# Designing an antibody against an arginine-rich face of an AB hydrolase

An arginine projects from a helix in the middle of this site, and both chains of the starting antibody Fv converge on it. The target is an AB hydrolase-1 domain-containing protein from Pseudomonadota, possibly just one domain of it. All structures here are computed, and every effect reflects how a prediction rates the interface, with nothing measured.

Target sequence: MILLVHGWGFDATLWDGVRAALPPDVAVEAVDLGFFGAPTTLPDRVDLAVGHSLGALFLLTERPDMAARLVLVNGFPRFTAAPDFPLGVAPRVVERMARRLKDAPAEVVDAFRDRCGAGPAGGVPDLAQLAWGLDLLHHGDGRAALPGRSFSVIAGTADPIVPPAMTEAAFGAGVRWLDGGHLLPLTHPQEVAAAIMEARP

Starting Fv: VH: QVQLKQSGPGLVQPSQSLSITCTVSGFSSFFHFEHWVRQSPGKGLEWLGLIFLKIDKSYSPAFISRLSISEDNSKSQVFFKMNSLQADDTAIYFCAREVYIGPDFVIAYWGQGTSVTVSS VL: DIVMTQSQKFMSTTVGDRVSITCKASQNVKNDLAWYQQKPGQSPKLLIYSASTRATGVPDRFTGSGSGTDFTLTISNMQSEDLADYFCQQDSSLDSVTFGGGTKLEIK

Predicted complex (target, then binder):
């Protein structure tokens, strides 16, 4: 079975195009992290896990043993900059989002989605889950889960959220670059599906 | 290369509003903060405020009651409005972009400036 | 809030000289300090960030040093095109930016 994990401010429907591009006999499940209510229960183990953005970080930090093989789409093993990861996003970015989230969760989510190139979210924001997701972006570090792992990385050359230099610093050579932004599952579903099929054991 | 181009009127009547549009080209995909700064002969550079992600705004306390900053990402534009101008608001007004370089944000790109004179 | 002081408002120099411009912060700003050059009728230009890192395209004769509260911009082997105003700037706060009063370099 293949597990699909969306990023911050999105839900399981991020994967609808990718699921439609996968062969119909492939067992696939898109989980929901609950940013708009109703999180799904995650399985203990799967053959392949695919994470988008925060979903990639989640797989490397919260569930490092869930799958032997990974596909990371617009992903990162650490989001924020640190002395040993200077090309990450400055922590003040996440700090300002978290501060505003307390007062205006829908507005922060919709502003972030707009920066990604998406329309407003359709559901009611869950403040606690969204704050948890920002905390994971701020403090999460899954770099220790990468050595010895079988994984592939798909990234956008025009990603306004995860800059190409950050992706190169985190993963080095071998990144599959697509001519797209932060939402490759929506804009390049055929290419993402193909990469998932290539990564299968 | 990132470029910031400013537009807006150069001559303003007392008590009227100043509006300046800053259009950004060569835009990178990084997170960024848009700043407004003014410069007058006797006061040097004065920071006025910033905007981040449409809704997160900070204004200098001296200007907070009459300053408004907004943006339109689809047009790569940032908008500056200041109300109730007086003679001592005569200055050059700059938009400037703070970008992430290494572990820090730094104001690296500046507009050409809008010279504003408040006539008597 | 954090006050940035450039105690020398004017400095006289000649081509070939070594010039040091100082900036003092009222509080510890670690290395969150930038230097800008501004020529008449132009916008400020970034020279140094993180106290000591040269921006792209800035000549080696410009060096930044210091940390905490005391910072120095040094220009070795002064050139005529280096005659300008120089400003320090701190950005250690999430909500504000402050600039030094500036130091104008003049030909002796």
């Amino acid at each position: 079975m293949i597990l699909l994990v969306h990023g911050w401010g999105f839900d399981a429907t991020l994967w609808d195009g990718v699921r439609a591009a996968l062969p119909p006999d492939v067992a696939v499940e898109a989980v929901d992290l609950g940013f708009f209510g109703a999180p799904t229960t995650l399985p203990d183990r799967v053959d392949l896990a695919v994470g988008h953005s925060l979903g990639a970080l989640f797989l490397l930090t919260e569930r490092p043993d869930m799958a032997a093989r990974l596909v990371l789409v617009n992903g990162f093993p650490r989001f924020t900059a640190a002395p040993d990861f200077p090309l990450g996003v400055a922590p003040r970015v996440v700090e300002r989002m978290a501060r505003r989230l307390k007062d205006a969760p829908a507005e922060v989510v919709d502003a972030f989605r707009d920066r990604c190139g998406a329309g407003p979210a359709g559901g009611v924001p869950d403040l606690a889950q969204l704050a948890w997701g920002l905390d994971l972006l701020h403090h999460g570090d899954g770099r220790a889960a990468l050595p010895g792992r079988s994984f592939s990385v798909i990234a956008g050359t025009a990603d306004p959220i995860v800059p190409p230099a950050m992706t190169e610093a985190a993963f080095g050579a071998g990144v599959r670059w697509l001519d797209g932004g932060h939402l490759l599952p929506l804009t390049h579903p055929q290419e993402v599906a193909a990469a998932i099929m290539e990564a299968r054991p | 290369q990132v470029q910031l181009k400013q537009s807006g009127p150069g001559l303003v009547q007392p008590s009227q509003s100043l509006s300046i549009t800053c259009t950004v080209s060569g835009f990178s995909s990084f997170f960024h903060f848009e700043h407004w700064v003014r410069q007058s002969p006797g006061k040097g550079l004065e920071w006025l405020g910033l905007i981040f992600l449409k809704i997160d705004k900070s204004y200098s306390p001296a200007f907070i009651s009459r300053l408004s900053i907004s943006e339109d990402n689809s047009k790569s534009q940032v908008f500056f409005k200041m109300n109730s101008l007086q003679a001592d608001d005569t200055a050059i007004y700059f938009c400037a972009r703070e970008v992430y370089i290494g572990p820090d944000f730094v104001i690296a790109y500046w507009g050409q400036g809008t010279s504003v004179t408040v006539s008597s | 809030d954090i006050v940035m002081t450039q105690s020398q408002k004017f400095m006289s120099t000649t081509v070939g000289d070594r010039v040091s411009i100082t900036c003092k912060a009222s509080q510890n700003v670690k290395n969150d300090l930038a230097w800008y050059q501004q020529k008449p009728g132009q916008s400020p230009k970034l020279l140094i960030y993180s106290a000591s890192t040269r921006a792209t395209g800035v000549p080696d004769r410009f060096t930044g040093s210091g940390s905490g509260t005391d910072f120095t911009l040094t220009i070795s082997n002064m050139q005529s095109e280096d005659l300008a105003d120089y400003f320090c700037q701190q950005d250690s706060s999430l909500d504000s930016v402050t600039f030094g009063g500036g130091t104008k370099l003049e030909i002796k």

Numbering is sequential along each chain rather than following an antibody scheme. Binder residues are labelled HC (heavy chain) or LC (light chain), and unlabelled residues belong to the target. The central arginine is R96, with R92, R99 and R100 along the same helical stretch. Each design is made from, and compared with, the best so far, which I call the incumbent.

## The charged helices

The first design is LC D95G, which removes a CDR-L3 aspartate that forms salt bridges with R96 and R99. Predicted binding is reduced, and the model cannot place the antibody reliably. Glycine probably costs both charge pairing and some loop rigidity.

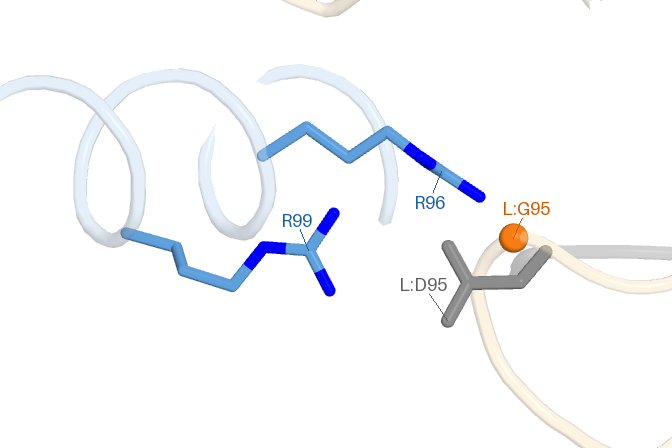
LC D95G beside R96 and R99, with the old side chain in gray, the new one in orange and target residues in blue. These views use one predicted model apiece and draw its polar contacts as dashes; only those that persist from model to model count as bonds in the text.

HC K54D reverses the charge of a CDR-H2 lysine paired with D114. Predicted binding is essentially unchanged, so the incumbent stays. The aspartate finds no lasting partner, while nearby contacts rearrange around M97, R100 and A111. That salt bridge seems dispensable.

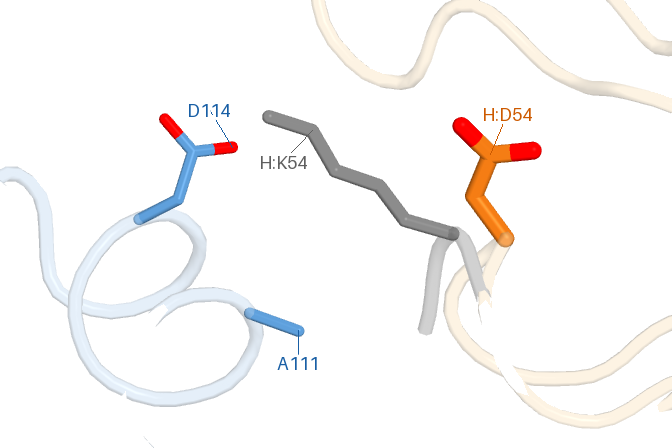
HC K54D with A111 and D114.

Next comes HC I55V + S58D. The isoleucine rests against R100, E107 and V108, and the serine hydrogen-bonds to R96. Predicted binding is improved, making this the incumbent. HC V55 touches E107, V108 and A111, HC D58 forms salt bridges with R96 and R99, and HC F52 gains contact with M97. An extra acid among arginines is a plausible explanation, but neither replacement is tested alone.

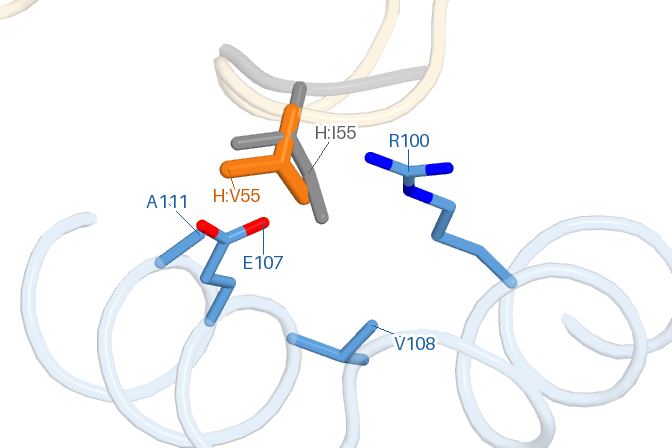
HC I55V with R100, E107, V108 and A111.

## The hydrophobic contacts and their neighbours

In HC F33Q + LC S93W, the original phenylalanine lies against R92 and R96, while the serine only grazes R92. Predicted binding is much weaker, with no dependable pose. An aromatic ring can lie along an arginine side chain in a way glutamine cannot match, but the bulky tryptophan could also be responsible.

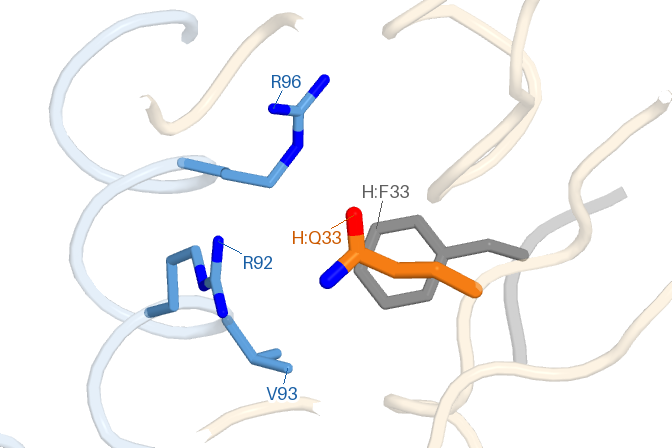
HC F33Q with R92, V93 and R96.

HC F31K changes a CDR-H1 ring that sits on V89, V93 and I161. This time predicted binding is sharply reduced, and the model fails to settle on a complex. The likely cost is putting a charged group into a hydrophobic patch on an already positive face.

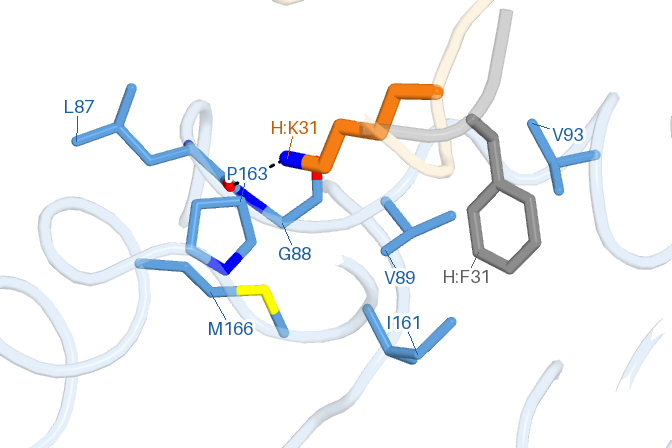
HC F31K at the patch that includes V89, V93 and I161.

HC L53I + V55T alters a leucine that contacts M97, A111, F112 and R115, along with the valine on E107, V108 and A111. Predicted binding is far weaker, and the pose is uncertain. Isoleucine branches closer to the backbone than leucine, and threonine adds a hydroxyl to a largely nonpolar contact. Either could spoil the fit.

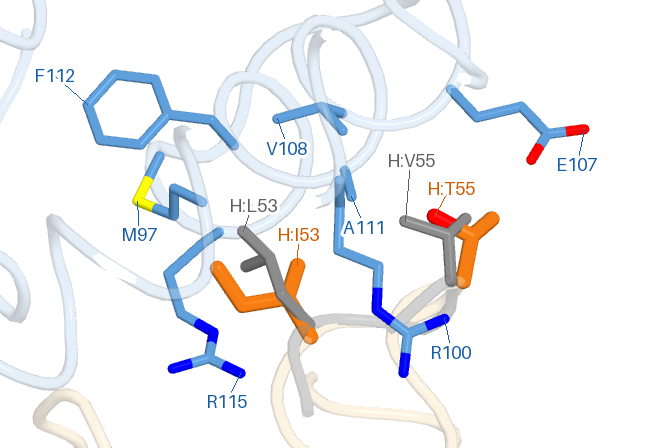
HC L53I + V55T among M97, E107, V108, A111, F112 and R115.

HC S29Y + L53F enlarges that same leucine and a serine that just brushes P160. The pair gives weaker predicted binding. HC F53 keeps M97, F112 and R115 but loses A111, HC F52 loses M97, and HC Y29 only skims R115 and P160. The ring may be too large for the leucine's niche, though the tyrosine's share is unknown.

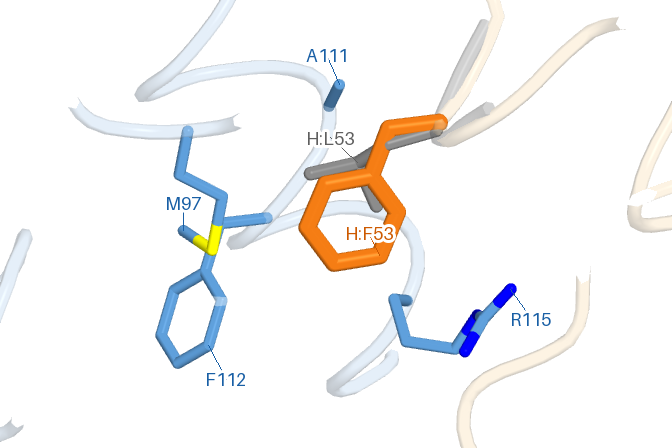
HC L53F with M97, A111, F112 and R115.

## Across CDR-H2, CDR-H3 and CDR-L3

HC D58E lengthens the acid paired with R96 and R99. Predicted binding stays about the same, and the incumbent keeps its aspartate. Glutamate pairs with R99 and R100 instead, suggesting that the arginine cluster can accommodate either reach.

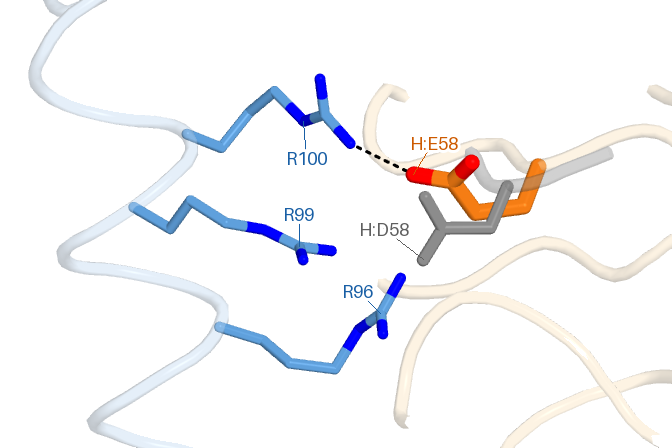
HC D58E with R96, R99 and R100.

HC L53V + Y100P shortens the leucine on M97, A111, F112 and R115, and replaces a CDR-H3 tyrosine in light contact with P86, G88 and A90. Predicted binding is greatly reduced, and no reliable pose emerges. Valine may underfill the niche, or proline may distort the loop. Every design that changes HC L53 fares worse, but each also carries a second replacement.

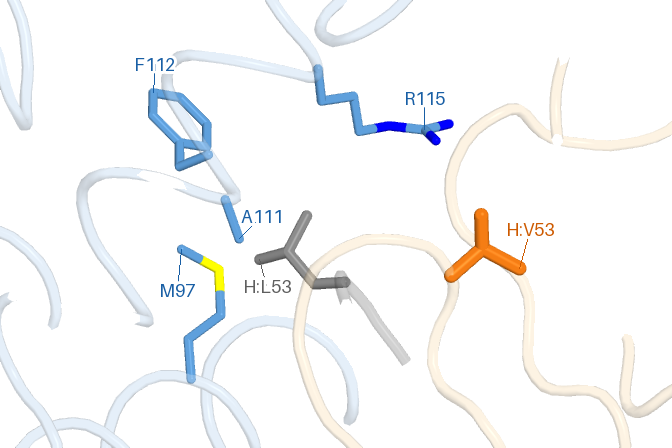
HC L53V with M97, A111, F112 and R115.

With LC L94F + D95E, the residues replaced are a leucine that contacts R92 and hydrogen-bonds to R96 through its backbone, and the aspartate now paired with R99. Predicted binding is effectively unchanged, so neither is carried forward. LC F94 makes only glancing contact with R92 and R96, while LC E95 lies against R99 and keeps the salt bridge. Taken with the glycine result, this suggests that charge matters more than length at LC 95.

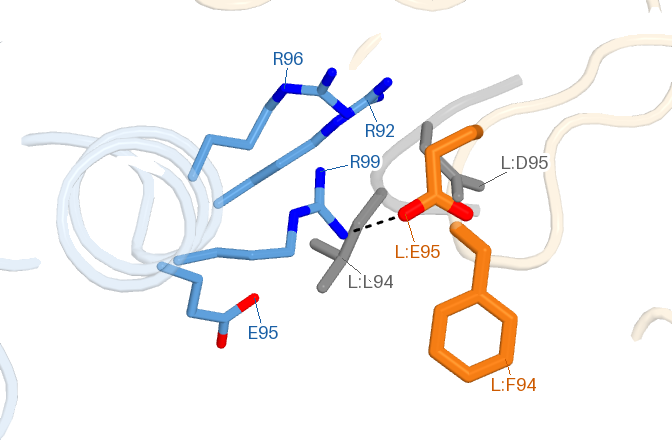
LC L94F + D95E with the target's R92, E95, R96 and R99.

## CDR-H1 and the surrounding loops

HC F30N puts a small polar residue in place of a ring resting on P163. Predicted binding is stronger, and this design becomes the incumbent. The backbones of HC N30 and HC S29 hydrogen-bond to R115, HC F31 also touches R115, and HC N73 hydrogen-bonds to D114. The HC E71 salt bridge to R115 and the HC F52 contact with M97 are lost. Because the new bonds to R115 use the backbone, asparagine may help mainly by letting the loop settle differently.

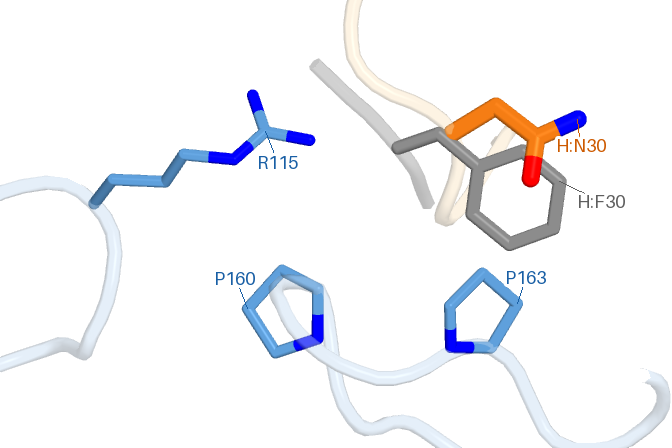
HC F30N with R115, P160 and P163.

HC F27A + D56E trims a phenylalanine that scarcely reaches A158 and extends an aspartate that lies against R96 and pairs with R96 and R99. The result is much weaker predicted binding, without a trustworthy pose. HC 56 may need the shorter acid, or HC F27 may support CDR-H1 from within, as aromatics there often do.

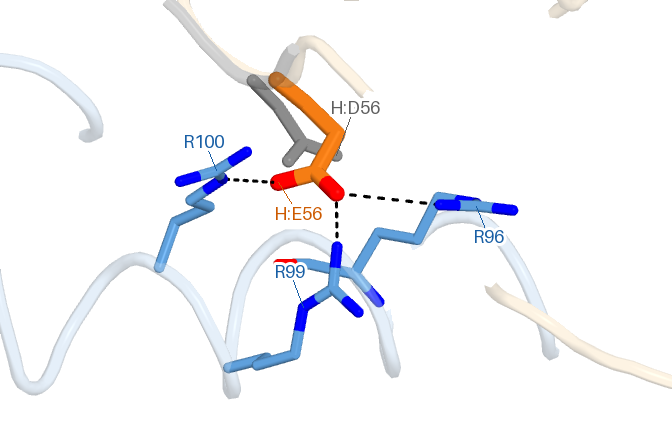
HC D56E with R96, R99 and R100.

HC S28P + F31L changes a serine with no consistent target contact and the ring on V89, V93, R115 and I161. Predicted binding is improved, and both replacements enter the incumbent. HC P28 rests on P163, while HC L31 retains V93 and I161. HC S29 trades its bond to R115 for one to the P160 backbone, and HC N30 lies against R115 and makes a backbone-to-backbone bond with P160. HC F105 loses V93. Proline may steady the loop while leucine preserves the nonpolar contact that lysine would disrupt, but their effects cannot be separated.

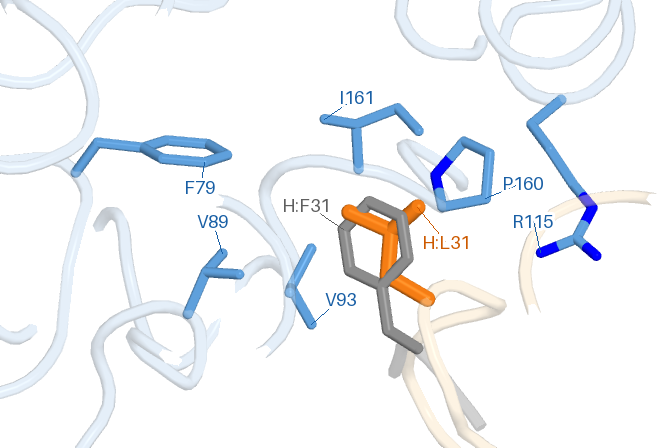
HC F31L with V89, V93, R115, P160 and I161.

## The rim of the interface

HC F105N replaces a CDR-H3 ring lying on A90 and R92. Predicted binding is far stronger, and the design takes over as incumbent. Asparagine keeps only the R92 contact, and HC V55 loses touch with R100. The contacts do not explain a gain this large.

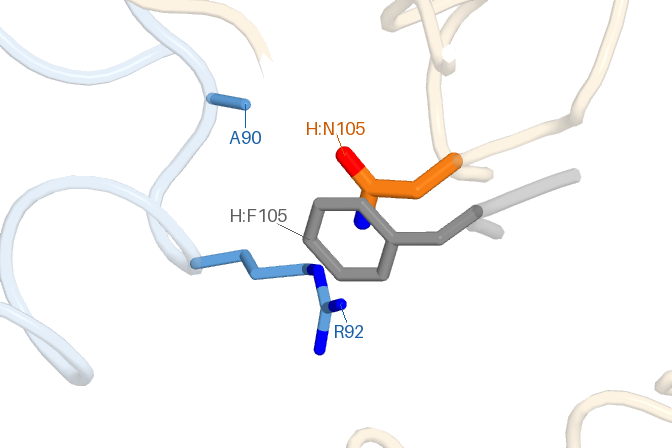
HC F105N with A90 and R92.

LC K30G removes a CDR-L1 lysine that has no persistent contact with the target. Predicted binding is practically unchanged, and the incumbent stands. Glycine makes no steady contact either, as expected for a position outside the interface.

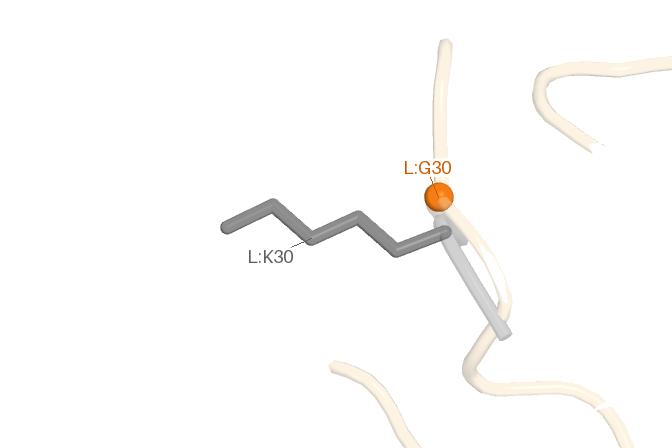
LC K30G, with no target residue close enough to draw.

HC S29G removes the hydroxyl that bonds to the P160 backbone. Predicted binding is about level with the incumbent, which is retained. Glycine only brushes P160 and P163, so that hydrogen bond appears to contribute little.

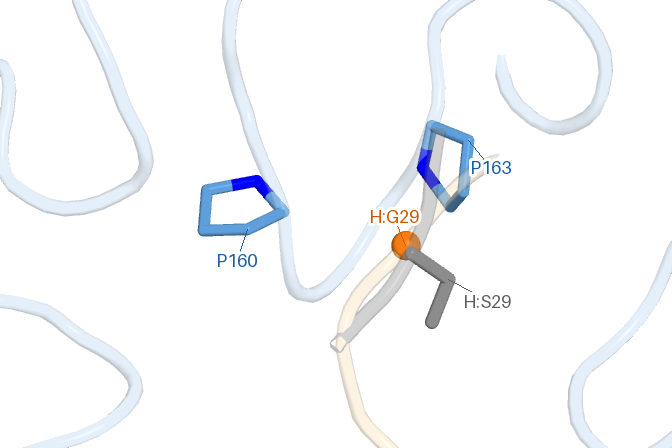
HC S29G with P160 and P163.

## What this target wants

The best design overall carries HC S28P + F30N + F31L + I55V + S58D + F105N, with the light chain untouched. Its predicted binding is far stronger than that of the starting Fv, and its interface is modelled with confidence.

Final Fv: VH: QVQLKQSGPGLVQPSQSLSITCTVSGFPSNLHFEHWVRQSPGKGLEWLGLIFLKVDKDYSPAFISRLSISEDNSKSQVFFKMNSLQADDTAIYFCAREVYIGPDNVIAYWGQGTSVTVSS VL: DIVMTQSQKFMSTTVGDRVSITCKASQNVKNDLAWYQQKPGQSPKLLIYSASTRATGVPDRFTGSGSGTDFTLTISNMQSEDLADYFCQQDSSLDSVTFGGGTKLEIK

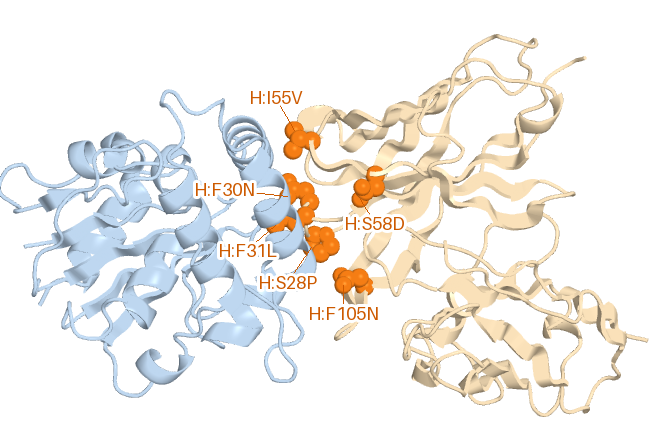
The final complex, with the target in pale blue, the binder in pale orange and side chains that differ from the start as orange spheres.

The predictions favor acids facing the arginines: HC D56, HC D58 and LC D95 around R96 and R99, with HC E98 at R92 and HC E71 back on R115 in the final model. Glutamate is tolerated at HC 58 and, alongside LC L94F, at LC 95. Aspartate remains the safer choice at HC 56.

They also favor nonpolar side chains on the hydrophobic surface: HC L31 on V93 and I161, HC F33 and HC F52 along V93 and R96, HC L53 between M97, A111 and R115, and HC V55 on V108. Asparagine is preferred to phenylalanine at HC 30, beside R115 and P160, and especially at HC 105, beside R92. HC 54 and LC 30 appear permissive, and HC 29 accepts serine or glycine.

The clearest things to avoid are lysine at HC 31 and glycine at LC 95. Reshaping HC L53 or removing the rings of HC F27, HC F33 or HC Y100 also looks risky, although those predictions all come from paired replacements.